The target is guanylate kinase from the Terrabacteria group: MTQAQLTVLAGPTAVGKGTVVAALLKRYPHLRVSVSATTRNPRPGELDGVHYYFVSPSEFDSMIERGEMLEWALVHGKNKYGTPRGPVDTALAAGEPVLLEIDLAGARQVRANRPDAQFIFLAPPSWEELERRLVGRGTEGPEERERRLATARVEVEAASEFDHVVINDDVDRAVSELAGLIGLE

The starting design is a 70-residue minibinder: SILEIFENRFLGDDDEDPEEDFEDDSHGRTLLIRFFLYHLPQITEEDKEEFFEFGKKHPAFKDYIEIFLN

A model of the two together, with the target as the first chain:
Amino acid sequence: MTQAQLTVLAGPTAVGKGTVVAALLKRYPHLRVSVSATTRNPRPGELDGVHYYFVSPSEFDSMIERGEMLEWALVHGKNKYGTPRGPVDTALAAGEPVLLEIDLAGARQVRANRPDAQFIFLAPPSWEELERRLVGRGTEGPEERERRLATARVEVEAASEFDHVVINDDVDRAVSELAGLIGLE
Amino acid sequence: SILEIFENRFLGDDDEDPEEDFEDDSHGRTLLIRFFLYHLPQITEEDKEEFFEFGKKHPAFKDYIEIFLN
């Protein structure tokens, strides 16, 4: 029995990854997207296993030590967030493709832990287009602008680390290409 | 209303900046998408009007509102 595909989608800030993923899930509402674990407390109305897997800090650290996190990060210096391996493996074994949408640092962690995953980079149509989106507010100082542009330049250079590059030139076209790579057709 | 449920989930008691969560934490983005997918069958035309007015005041959510409700 062939297991379903784990797909990792990453891309630079402001590339429109969120818009593309939202359009993808609207077209394919049954596509499984991973549920993260977090050390923060639930907010009113949040349910364990639905919105997050809510775990204590010590339990989270134990999961890291046992190799049960595909990727994780400390967010804002406060709480840890990560992708538990178990639920992902269970879905793949049941024949369900899984999408993991994460940042570049997370994608590098997944490569170390699941090198058999498919790694897709969402790229802007050009550097000039990404630059316009990053600096379009016009309210930041020149030092902050330079830092964001330098970060974005490094992020765009990461495309060579990925198995496939999908250009976000048109959302519907990018979604169609992603769907083919993920195996949703 | 469904907008009130949305506000409680994503704005809470404090007016935190949700753009940081969605740009720096892709899981926050996934939760937003799943909220709309879960509630879409129950969203009425009156709900849509409320969400569109909300989106005018909250740019972080405007694109998602347009994707799912327009």

The site includes a target helix bearing Val21, Ala22 and Leu25, a strand bearing Glu101, and loops around Ser36 and Tyr52. The binder meets it mainly through helices 2 and 4. Every structure and binding effect described here is computed, not measured. Each candidate is compared with the parent sequence, meaning the best design so far.

## Candidate 1

The binder takes glutamine in place of Ile33 (helix 2) and arginine in place of Tyr64 (helix 4). Both original residues touch target Ala22, and the isoleucine also meets Val21 and Leu25. The prediction marks this variant as strongly affinity-lowering. No reliable bound arrangement emerges. Polar side chains probably suit this hydrophobic patch poorly, though neither change is tested alone.

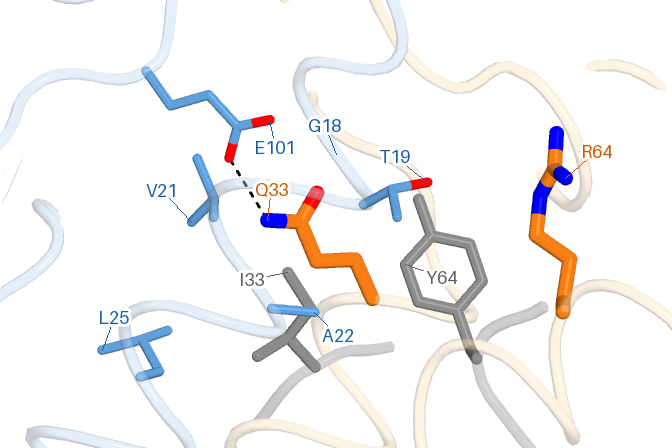
Glutamine in place of Ile33 and arginine in place of Tyr64 near target Val21, Ala22 and Leu25, with old side chains gray, new ones orange and target residues blue. Here and below, any dashes link polar atoms that lie close in one sampled model; the text follows the consensus of the predictions, so the two can differ.

## Candidate 2

Tyrosine in place of Ile33 alters the side chain resting on target Val21, Ala22 and Leu25. This form is predicted to grip more tightly and becomes the parent sequence. Tyrosine keeps those contacts and hydrogen-bonds to target Glu101 and the Gly18 backbone. Its ring likely preserves hydrophobic cover while its hydroxyl reaches polar partners.

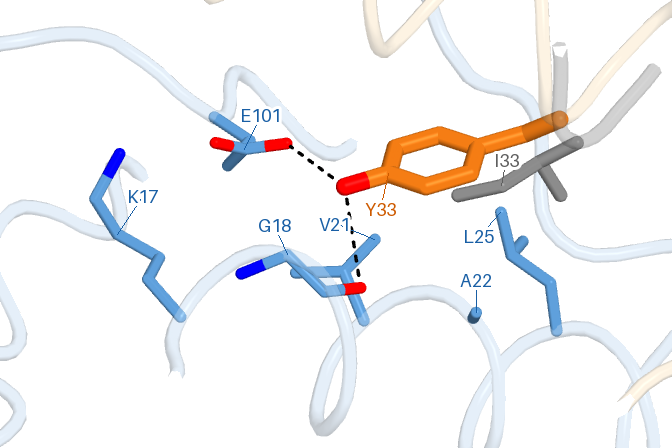
Tyrosine in place of Ile33, with target Gly18, Val21, Leu25 and Glu101.

## Candidate 3

Glycine in place of Asn8 removes a helix 1 side chain that grazes target Arg43. The change leaves modelled binding about where it was and is not kept. Glycine finds no lasting partner, and binder Arg9 loses target Glu46 and His51, while binder Glu16 gains a possibly compensating hydrogen bond to target Tyr81.

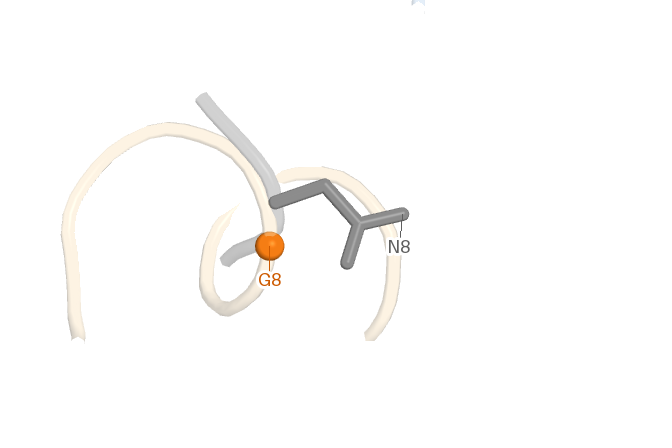
Glycine in place of binder Asn8.

## Candidate 4

Helix 2 receives glutamine in place of Arg34, which hydrogen-bonds to the backbone of target Val33 and Val50. The complex is expected to form more readily, and the change is kept. Glutamine retains only the Val50 bond, so the contacts do not explain the gain.

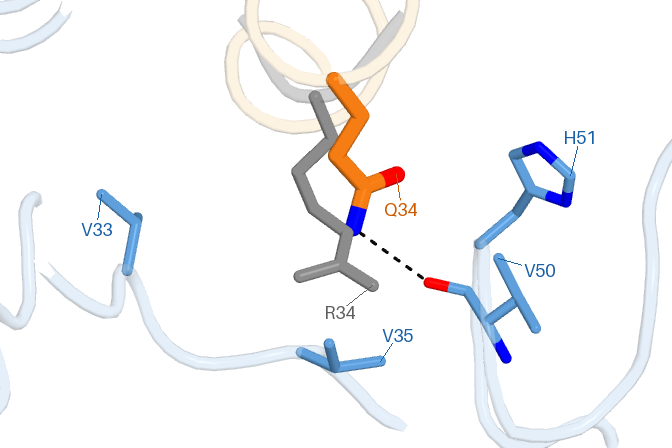
Glutamine in place of Arg34, with target Val33 and Val50.

## Candidate 5

A binder loop takes leucine in place of Asp17, a hydrogen-bond partner of target Asn79. The model estimates essentially unchanged binding, so the parent sequence stands. Leucine lies against target Arg43 instead, perhaps trading one modest contact for another.

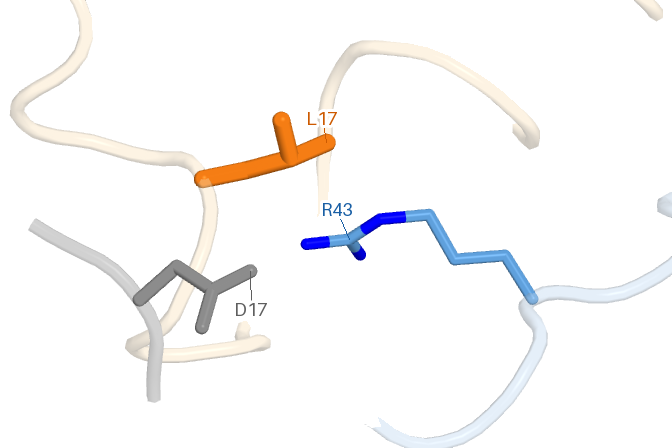
Leucine in place of Asp17 near target Arg43, with the old binder overlaid on the new pose.

## Candidate 6

This candidate combines methionine in place of Glu16, a loop residue brushing target Lys78, with tryptophan in place of Leu40, which meets target Lys26 from helix 2. Swapped into the parent sequence, the pair impairs predicted binding and is dropped. Neither new residue holds a contact. Lost packing or lost attraction to lysine could be responsible.

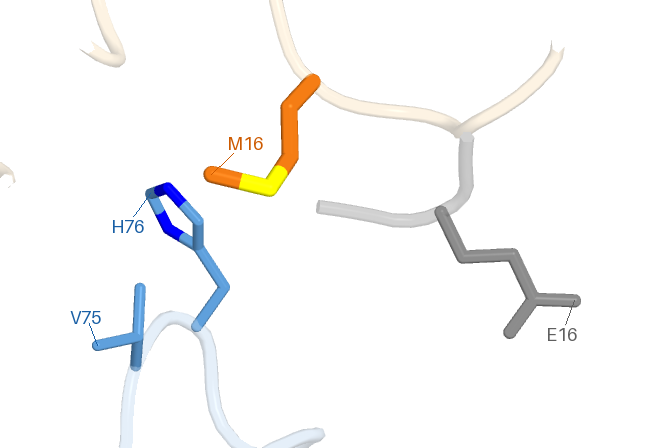
Methionine in place of Glu16 near target Val75 and His76, with the old binder overlaid on the new pose.

## Candidate 7

Valine in place of Gly28 adds a side chain where helix 2 skims target Tyr52. The variant is computed to be affinity-lowering and is set aside, even though valine reaches target Tyr81. Its branched side chain may crowd a close approach or sit poorly in the helix.

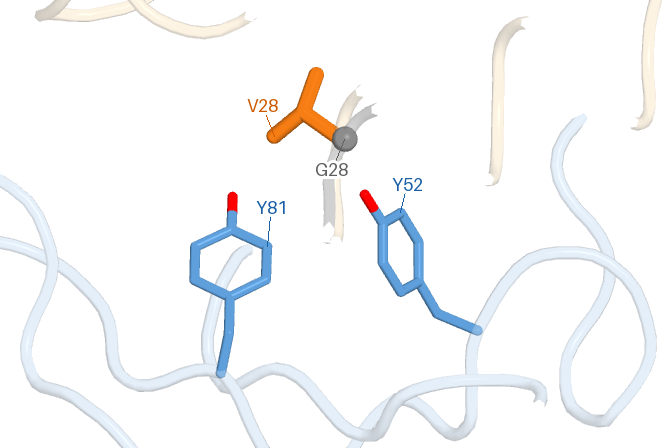
Valine in place of Gly28, with target Tyr52 and Tyr81.

## Candidate 8

The changes are isoleucine in place of Arg9, which lightly contacts target Arg43 through Glu46 and His51 from helix 1, and asparagine in place of Asp25, a loop residue without a steady partner. This form is predicted to hold the target more tightly, and both changes carry forward.

Isoleucine rests on target Glu46 and makes a backbone hydrogen bond to Arg43, while the asparagine stays unengaged. Binder Ile5, Asn8 and Asp14 gain contacts with the same target loop, although Tyr33 and Gln34 lose some elsewhere. Helix 1 may sit better, but neither change can be credited alone.

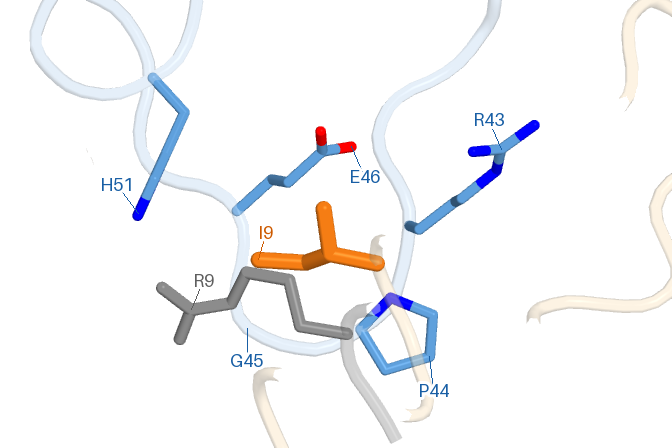
Isoleucine in place of Arg9, with target Arg43 through Glu46 and His51.

## Candidate 9

Tyrosine goes in place of both Asp17 and His27. The aspartate grazes target Arg43 and His76. The histidine, on helix 2, hydrogen-bonds to target Ser36, Tyr52 and Glu71 and touches Tyr81 and Gly82. The pair improves modelled binding and joins the parent sequence.

Binder Tyr17 lies against target Val75 and His76. Binder Tyr27 loses target Ser36 but keeps the other partners, adding Val75 and a hydrogen bond to the Tyr81 backbone. The larger rings plausibly cover this surface more fully, though their contributions cannot be separated.

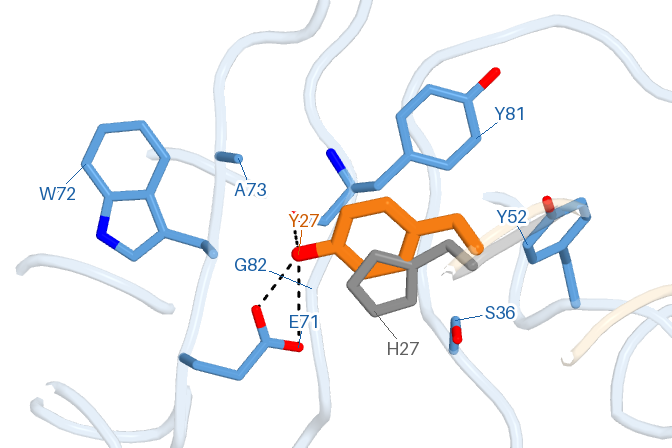
Tyrosine in place of His27, with target Ser36, Tyr52, Glu71 and Tyr81.

## Candidate 10

Glutamate in place of Ile9, which contacts target Arg43 and Glu46, accompanies isoleucine in place of Glu23, a loop residue skimming target Thr13 and Gly18. The complex is expected to form far less readily, and neither change is kept. Binder Glu9 retains the contacts but brings negative charge beside target Glu46, a likely source of repulsion. The new isoleucine finds no partner and may also contribute.

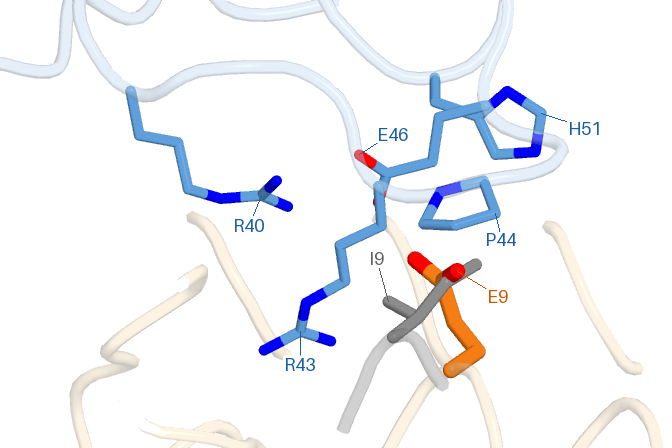
Glutamate in place of Ile9, with target Arg43 and Glu46.

## Candidate 11

Here the binder has asparagine in place of Glu23, at the edge of target Thr13 and Gly18, and glutamate in place of Arg29. That helix 2 arginine forms a salt bridge with target Glu101 while lying near the like-charged Lys17. The model estimates diminished binding, so the parent sequence stands. The asparagine makes no steady contact. Glutamate pairs with target Lys17, but repulsion from Glu101 may outweigh that gain.

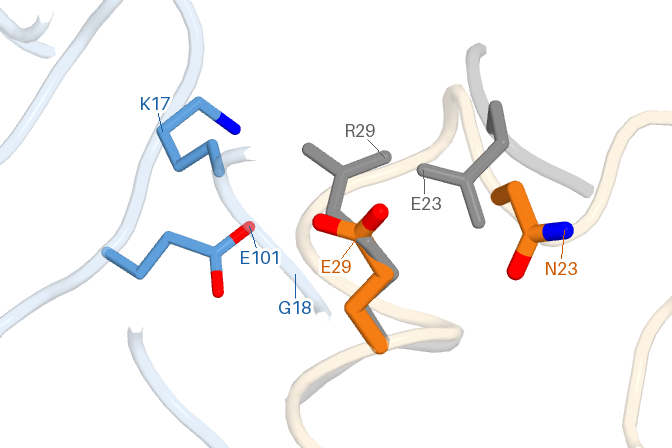
Glutamate in place of Arg29 and asparagine in place of Glu23, with target Lys17, Gly18 and Glu101.

## Candidate 12

Asparagine in place of Gly28, beside target Tyr52, comes with tyrosine in place of Phe68, which meets target Ala22, Leu25 and Lys26 from helix 4. In the parent sequence, these changes impair predicted binding and are discarded. Asparagine gains nothing, and tyrosine loses Leu25. Either extra bulk at position 28 or poorer hydrophobic packing could explain this.

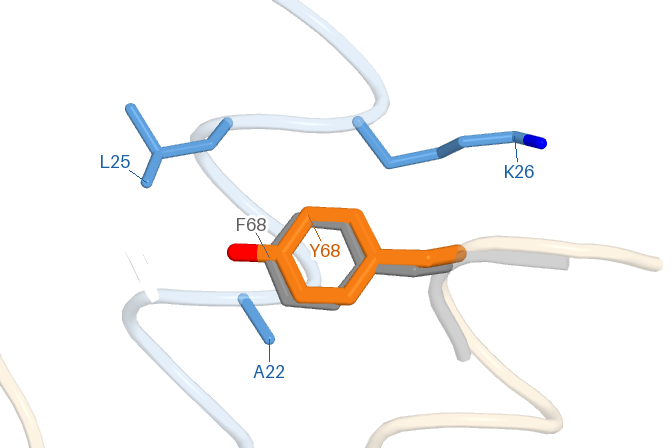
Tyrosine in place of Phe68, with target Ala22, Leu25 and Lys26.

## Candidate 13

Helix 2 takes glutamine in place of Leu37, which rests on target Leu25 and Pro29. The variant is predicted to be roughly affinity-preserving, and leucine stays. Glutamine hydrogen-bonds to the backbone of target Pro29 and Leu31, apparently offsetting the lost packing.

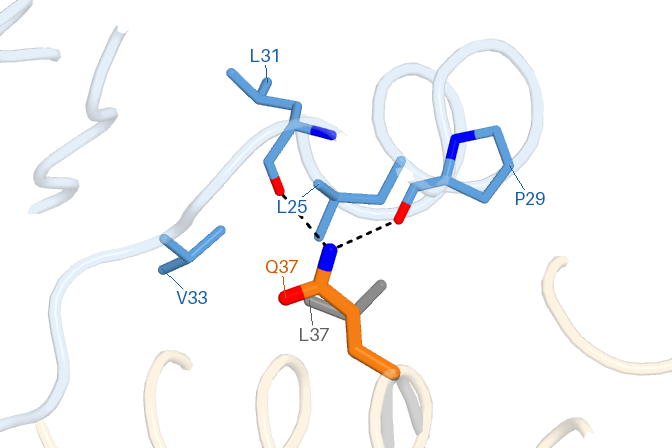
Glutamine in place of Leu37, with target Leu25, Pro29 and Leu31.

## Candidate 14

Aspartate in place of His39, a helix 2 hydrogen-bond partner of target His51, is paired with leucine in place of Tyr64, which covers target Gly18 and Ala22. This form is modelled to grip less tightly and is dropped. Aspartate loses the hydrogen bond and leucine loses Ala22, suggesting that the smaller side chains fall short.

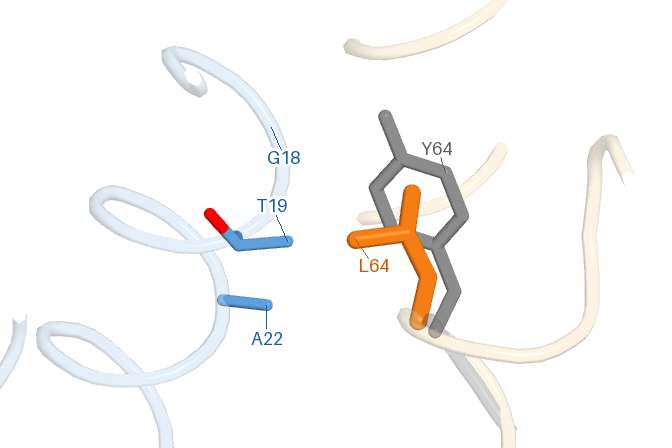
Leucine in place of Tyr64, with target Gly18, Thr19 and Ala22.

## Candidate 15

Glutamate in place of Arg29, the partner of target Glu101, now accompanies threonine in place of Asn70, the terminal residue whose backbone bonds to target Lys26. The pair impairs computed binding and is not kept. Glutamate sits against target Glu101 with no salt bridge to Lys17, and threonine only brushes Lys26. Repulsion is again plausible, though not isolated.

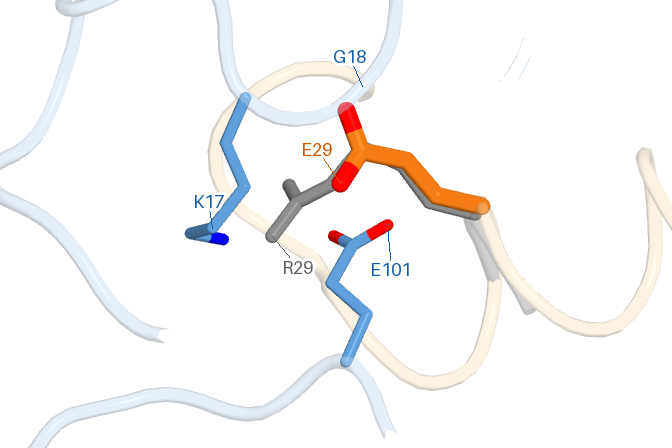
Glutamate in place of Arg29, with target Lys17, Gly18 and Glu101.

## What the predictions favor

Candidate 9 is the best overall, with far better predicted binding than the start: SILEIFENIFLGDDDEYPEEDFEDNSYGRTLLYQFFLYHLPQITEEDKEEFFEFGKKHPAFKDYIEIFLN

It carries isoleucine in place of Arg9, asparagine in place of Asp25, glutamine in place of Arg34, and tyrosine in place of Asp17, His27 and Ile33.

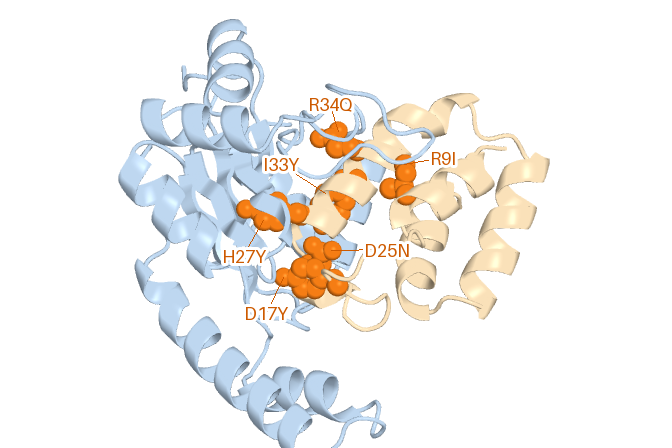
The final complex, with the target pale blue, the binder pale orange and side chains that differ from the start as orange spheres.

The predictions favor hydrophobic cover for the target helix around Ala22 and Leu25, supplied by binder Tyr33, Leu37, Tyr64, Ile67 and Phe68. Position 33 benefits from a ring that also hydrogen-bonds, while position 37 tolerates glutamine. Single changes also support glutamine over arginine at 34 and glycine over valine at 28.

Paired changes give less certain support to tyrosines at binder positions 17 and 27 near target Val75, a positive residue at 29 facing target Glu101, and a nonpolar one at 9 against target Glu46. The predictions argue against negative charge beside either target glutamate, added bulk at binder position 28, and making positions 33 and 64 strongly polar together.